A histidine on a β-strand, with hydrophobic side chains and aspartates for neighbours, marks the binding site on the target, the IIA component of a glucose-subfamily PTS system from Clostridia. The binder is a 91-residue miniprotein. All structures and binding outcomes here are computational predictions, and none comes from an experiment.

Target sequence: MFEFLKKKVVAPDDVLAAPIKGMAVPSSSINDPTFGQEMLGKGMAIEPSEGKLYSPIDGSVAVVIDTKHALSIVSDNGAEILMHVGLDTVKLKGKYFTPKVSVGDKVKKGDLILEFDIDALKGEGFDVITPIIICNSDIYKEVKTNVGQEVSVGDTIIELTK

Starting binder: MKKVKLTLEERFAVATAMENWDDPDDLINPEVDDDGNVRAELKVNDQTFEVDMYPEDGKLIIDLNNVNKGSALRLAVGLEDGKAELERLDQ

Co-folded model of the target and the binder:
Amino acid sequence: MFEFLKKKVVAPDDVLAAPIKGMAVPSSSINDPTFGQEMLGKGMAIEPSEGKLYSPIDGSVAVVIDTKHALSIVSDNGAEILMHVGLDTVKLKGKYFTPKVSVGDKVKKGDLILEFDIDALKGEGFDVITPIIICNSDIYKEVKTNVGQEVSVGDTIIELTK
Amino acid sequence: MKKVKLTLEERFAVATAMENWDDPDDLINPEVDDDGNVRAELKVNDQTFEVDMYPEDGKLIIDLNNVNKGSALRLAVGLEDGKAELERLDQ
């Protein structure tokens, strides 16, 4: 009588796709103490190569800040995700940012949610690094980040396990 | 839990305030009092936060008071080491 050895990897409760094309880097690469010290939640960042931000997951839009450079999505499974385009970009007061969604909208993974003029931001001297933060990361046993490589929209960057 | 539980709006307010610590003119209605302390406002969704910024004991103190919900937060950033701490003042 054989007992099979079950090597069961528990599937993550949520999987986030890269919302933007670029270099995936750890949170410690972010030159801002609130993001870099993970004060707002565990996560990572992408150094973007293009100015289009897509929803990383199925959910609904919870926040679009008035200055349009940051927004949040709550996933269908309850993950609270904050995406913040660039550092100090609040100072642009919405210039160069075009939201494609409003608070309350339902979104699917891969939907376009924000456009921004990445060349203009860089031309004015802004760091365009984009933090991706799991705000309620404390409810998860594991927040696994996939960093250290180039990513395309749709590539897995974060896996959440309760 | 760990240290401080925040709403999504509070998280945005903290991030926004930290981004404007060195130039309060980018906030709403900035005022500087006789002691050089800064007061301004910021908004997240339908919530307005009063922001007070001042140096104290080698730290930059940023107080965020949600006028709509009555919550209060303090962000403290060491001016030499950049170490940041966040605490909830309203419990």

The binder lays its first helix across the site, with F12 in a largely hydrophobic patch and E19 hydrogen-bonded to that histidine, target H84. The loop after the helix meets target K91 and K93, while the binder's strands reach target V63 on one side and Q37 and M39 on the other. Each candidate is made from, and compared with, the baseline, meaning the best design so far.

The first candidate pairs L75V with E85D, and computed binding stays about level. The shorter valine gives up target T34 and only grazes M39, while position 85 loses its marginal touch on M39. The trimming appears tolerated, but the baseline stays.

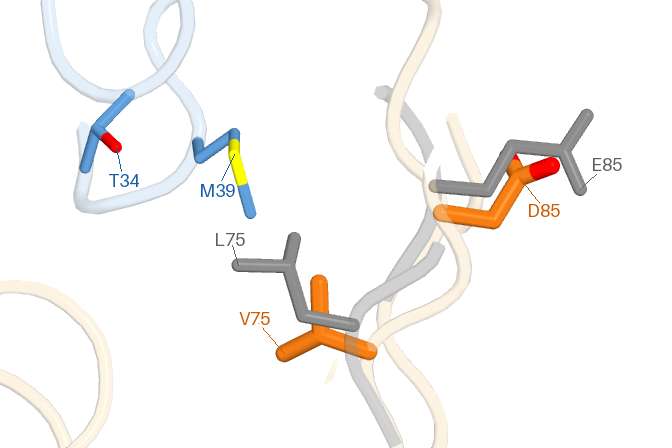
L75V and E85D beside target T34 and M39, with old side chains in gray, new ones in orange and target residues in blue. Each close-up shows one of several predicted models, with close polar atoms joined by dashes; a bond that most other predictions lack is treated as absent in the text.

K43N leaves predicted binding essentially unchanged. Lysine and asparagine both just brush target I65 and D66, so there is probably little to gain or lose, and the mutation is not kept.

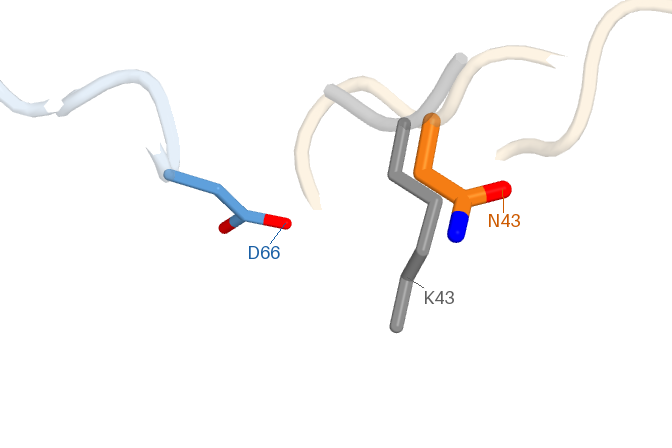
K43N near target D66.

With N20S, computed binding goes up sharply. The residue itself hardly engages the target: asparagine skims V90 and K91, serine only V90. Around it, however, binder E19 and D25 gain backbone hydrogen bonds to target K91 and K93 respectively, and binder D26 trades its contact with K93 for a salt bridge to K91. The smaller side chain may let the helix end and loop settle against these lysines. This becomes the baseline.

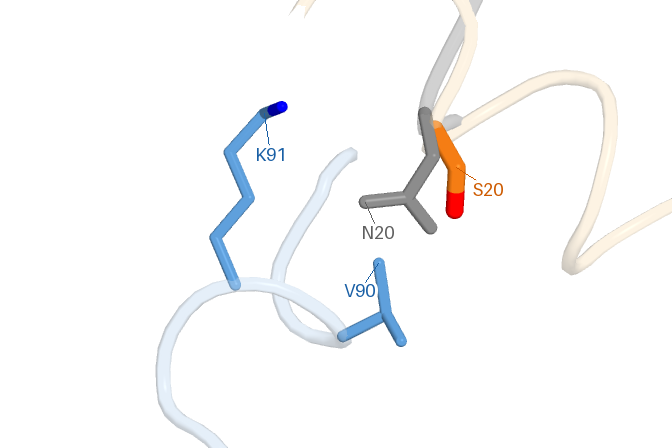
N20S with target V90 and K91.

T16A makes the design less likely to bind, by the model. Threonine lightly touches target I65 and V90, and alanine holds neither. Elsewhere, binder L8 shifts from target V63 to E80 and binder L75 leaves T34, so the threonine may help seat the helix.

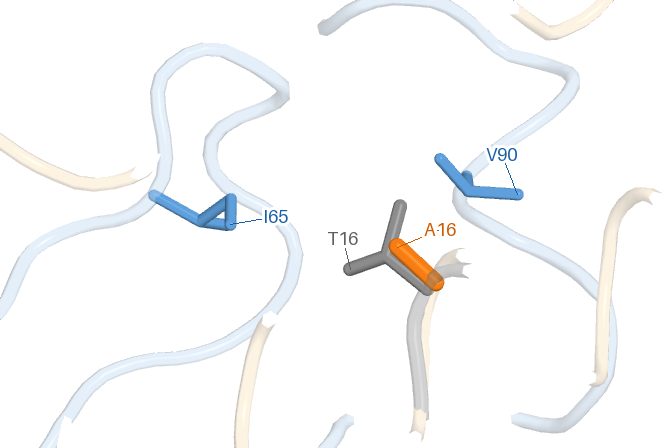
T16A with target I65 and V90.

Predicted binding is far weaker with F12D. The phenylalanine ring lies against target V63, I65, A70, L71, S72 and L82, whereas aspartate manages only contact with V63 and a hydrogen bond to S72. That bond is presumably poor compensation for uncovering a hydrophobic patch and pushing a charge toward it.

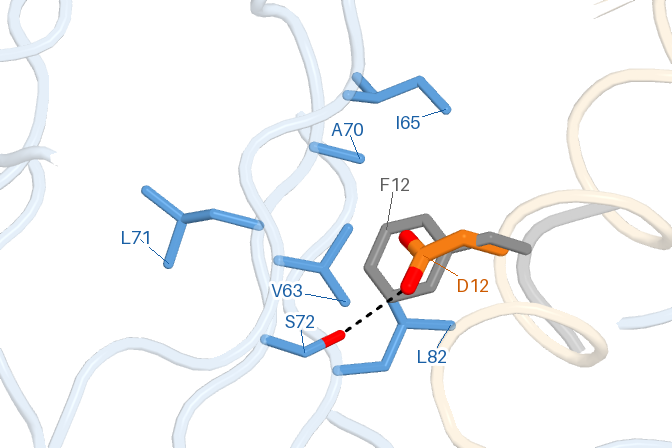
F12D among target V63, I65, A70, L71, S72 and L82.

A84E and E85M together make no appreciable difference to computed binding. Binder E84 loses alanine's backbone hydrogen bond to target Q37 but reaches P33 and bonds to T34, while M85 stays at the fringe of M39. Binder M18 and L75 lose their own contacts with P33 and T34, so gains and losses may cancel. Neither mutation is carried forward.

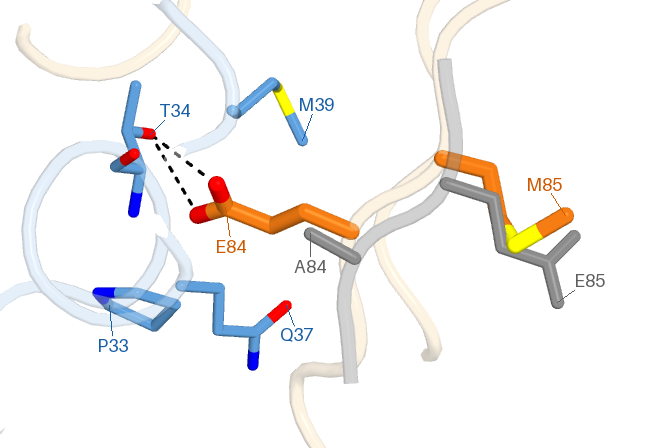
A84E and E85M beside target P33, T34, Q37 and M39.

The candidate carrying L6K and D26Y is much less likely to bind, by the model. It cannot be placed reliably on the target, so there are no new contacts to read. In the baseline, L6 only skirts target M39 and L40, while D26 forms a salt bridge with K91. Tyrosine cannot supply that charge pair, but either mutation could be responsible.

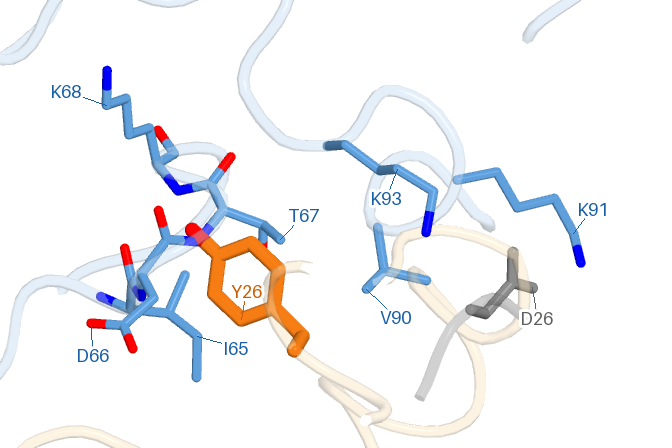
D26Y, overlaid on the baseline's pose, near target residues including V90, K91 and K93.

Combining D23E with N45I sends computed binding steeply down. Binder E23 gains a salt bridge to target K91, but I45, though still against V63, cannot make asparagine's hydrogen bond to the backbone of target A62. Binder D25 also loses its bond to K93, and E19 comes close to the like charge of target D32. These costs seem to outweigh the new salt bridge.

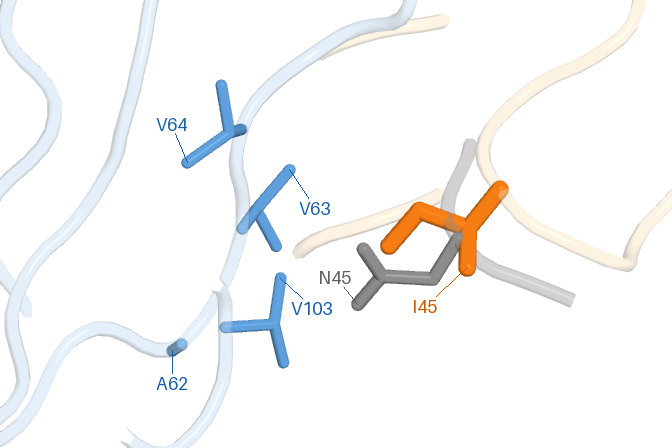
N45I with target A62, V63, V64 and V103.

K43F with N45F gives far weaker predicted binding. Binder F43 finds no lasting partner, and F45 rests on target V63 without the bond to A62. Again the bond from binder D25 to K93 goes and E19 approaches target D32. The repetition points toward position 45, although neither candidate isolates it.

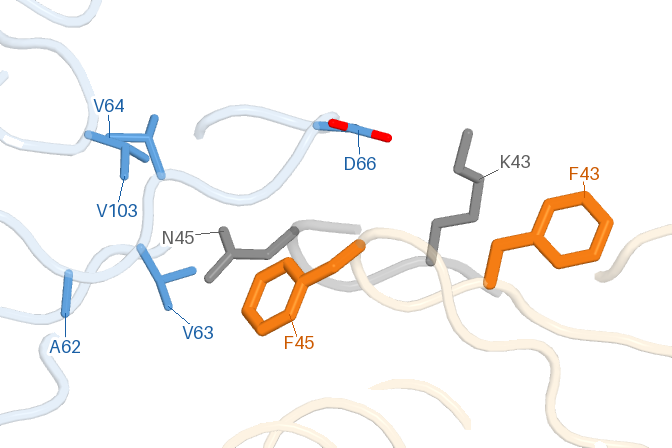
N45F and K43F near target A62, V63, V64, D66 and V103.

When E19Q and D26A come together, predicted binding is stronger. Glutamate at 19 makes several hydrogen bonds but holds its charge close to target D88. Neutral glutamine keeps the bonds to H84 and the D88 backbone, adds one to D32 and lies against L87. Binder A26 gives up the K91 salt bridge and sits against target V90 and K91. Relief of charge repulsion is a plausible explanation, though the credit belongs to the pair, and both enter the baseline.

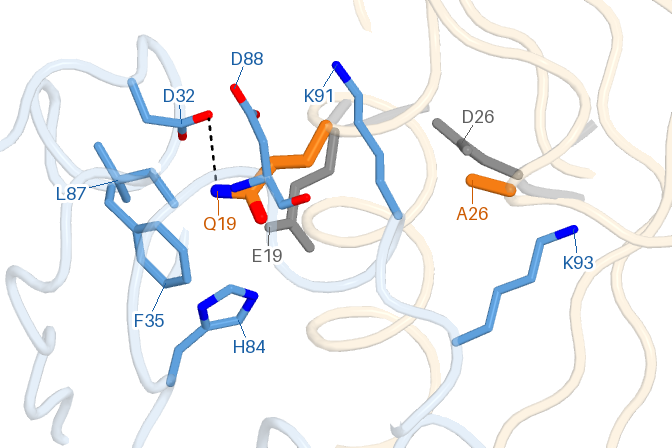
E19Q and D26A among target D32, F35, H84, L87, D88, K91 and K93.

Computed binding drops a long way with F12N and A15R. Like aspartate before it, N12 retains only target V63 and a hydrogen bond to S72. Binder R15 reaches beyond alanine's contact with F35 to form a salt bridge with target D32 and a bond to T34, but Q19 loses its bonds to D32 and the D88 backbone. The missing ring could account for the drop, so arginine's own effect is unclear.

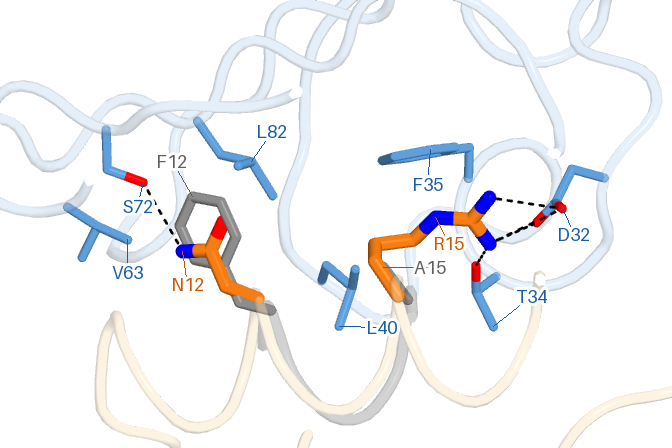
F12N and A15R with target D32, T34, F35, L40, V63, S72 and L82.

A candidate with K2R and L86G is about as likely to bind as the baseline, by the model. Binder R2 newly reaches target E38, G41 and K42, at the price of approaching K42's positive charge, and glycine removes leucine's contact with M39. The exchange looks even and is not retained.

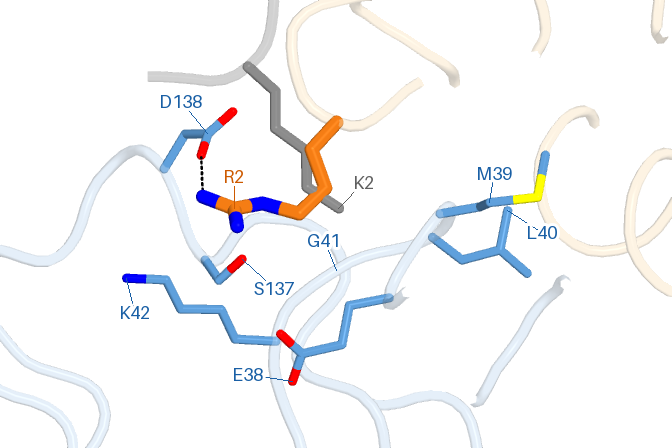
K2R near target residues including E38, G41 and K42.

L75K plus K83R weakens predicted binding greatly. Position 83 only brushes target Q37 either way. Binder K75 keeps M39 and hydrogen-bonds to T34, but binder M18 loses T34 and Q19 loses its bond to target H84. Since valine was tolerated at 75, a long, charged side chain beside M39 is the likelier problem.

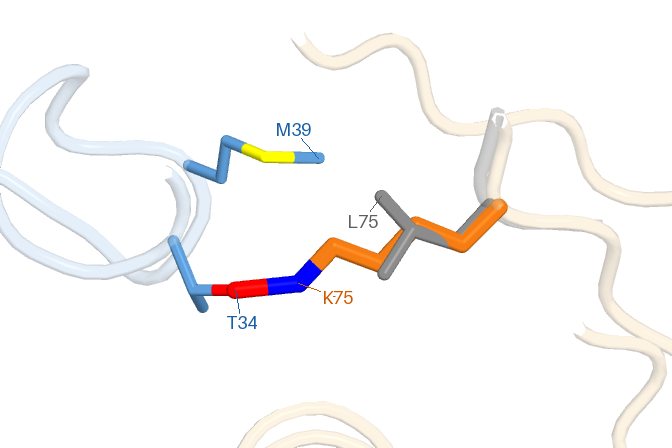
L75K beside target T34 and M39.

With Q19T and A26R, computed binding falls heavily. Threonine appears too short to reproduce glutamine's hydrogen bonds to target D32, H84 and the D88 backbone. Binder R26 adds a salt bridge to D88, while D25 loses its backbone bond to K93. The lost network at 19 probably matters most, though arginine may contribute.

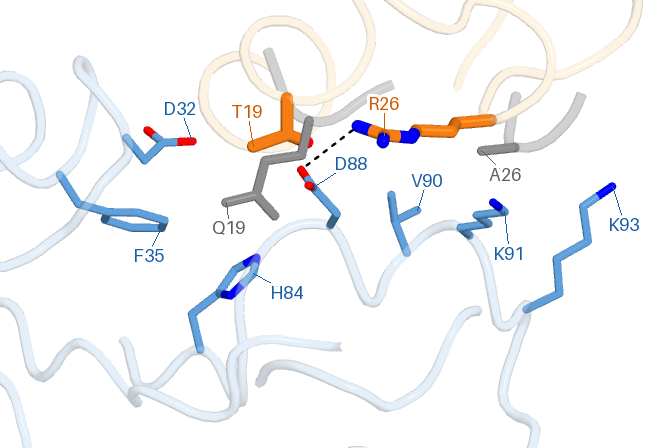
Q19T and A26R among target D32, F35, H84, D88, V90, K91 and K93.

M1R and N45F leave the design less likely to bind, by the model. Position 1 has no stable contact before or after. Binder F45 turns to target V103, abandoning V63 and the bond to A62, and binder G82 loses its backbone bond to Q37. Once more, asparagine seems the better fit at 45.

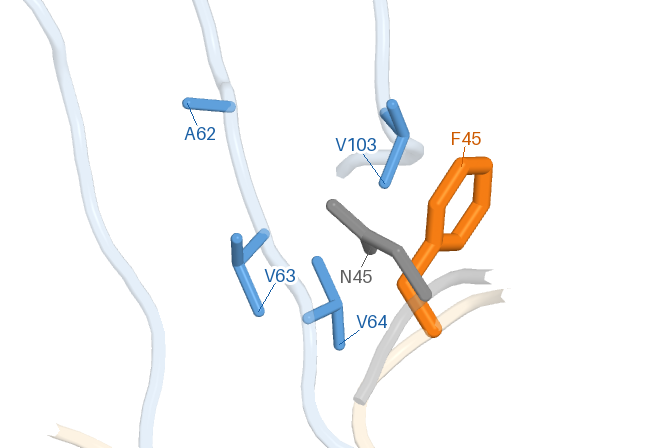
N45F with target A62, V63, V64 and V103.

Predicted binding holds steady with D25Q and K83T. The hydrogen bond from position 25 to target K93 uses the binder's backbone, so it survives the swap, and T83 remains peripheral to target Q37. The baseline is unchanged.

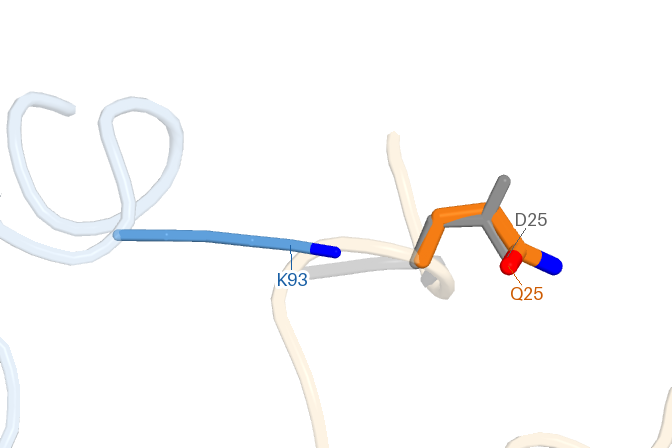
D25Q beside target K93.

V14I together with A15V raises computed binding. Isoleucine keeps valine's contacts with target T34 and L40, while V15 extends from F35 to L40 and H84. In the binder's loop, D25 exchanges its backbone bond to target K93 for a salt bridge, and A26 moves from K91 to K93. The slightly larger hydrophobic side chains probably fill the space under the helix more completely, and both are kept.

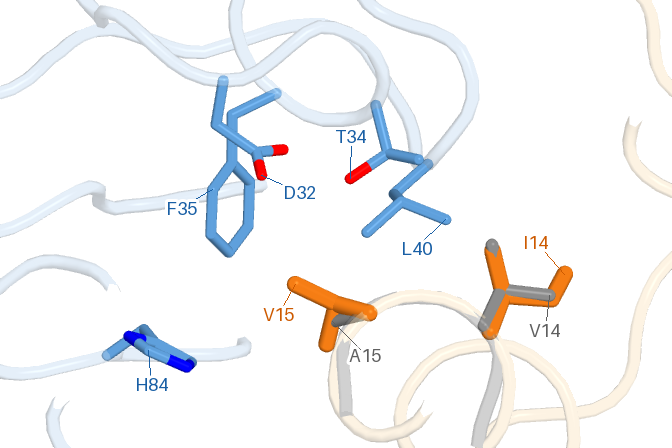
A15V and V14I with target D32, T34, F35, L40 and H84.

That candidate is the best of the series. It carries V14I, A15V, E19Q, N20S and D26A, its interface is confidently modelled, and its predicted binding is far stronger than that of the start.

Final binder: MKKVKLTLEERFAIVTAMQSWDDPDALINPEVDDDGNVRAELKVNDQTFEVDMYPEDGKLIIDLNNVNKGSALRLAVGLEDGKAELERLDQ

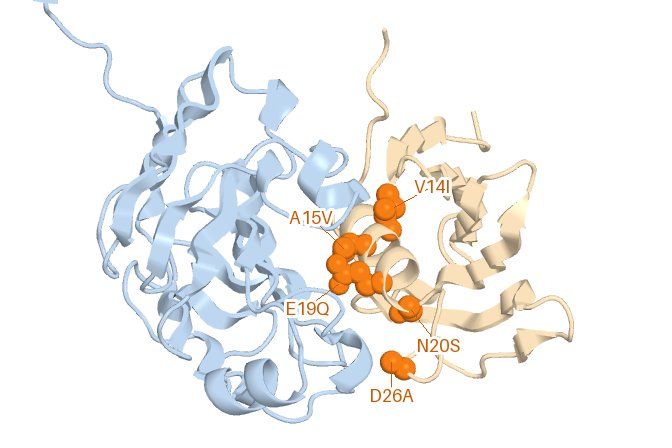
The whole final complex, with the target in pale blue, the binder in pale orange and side chains that differ from the start as orange spheres.

The predictions favor a binder whose first helix carries the interface. It wants a large hydrophobic residue such as phenylalanine at 12, over target V63, I65 and L82, with L8 alongside and R11 bonding to the target backbone. Branched hydrophobic residues at 14 and 15 suit the surface around target F35 and L40. Position 19 does best with a long, neutral hydrogen-bonding side chain among target D32, H84 and D88, accompanied by serine at 20 and alanine at 26, while the loop's aspartates face target K91 and K93.

At the edges, the predictions favor asparagine at 45 for the backbone of target A62 and an aliphatic residue at 75 beside M39. They argue against a polar residue at 12 and against trimming T16 to alanine. Less certainly, because these mutations came in pairs, they also disfavor a short side chain at 19, a hydrophobic one at 45 and lysine at 75.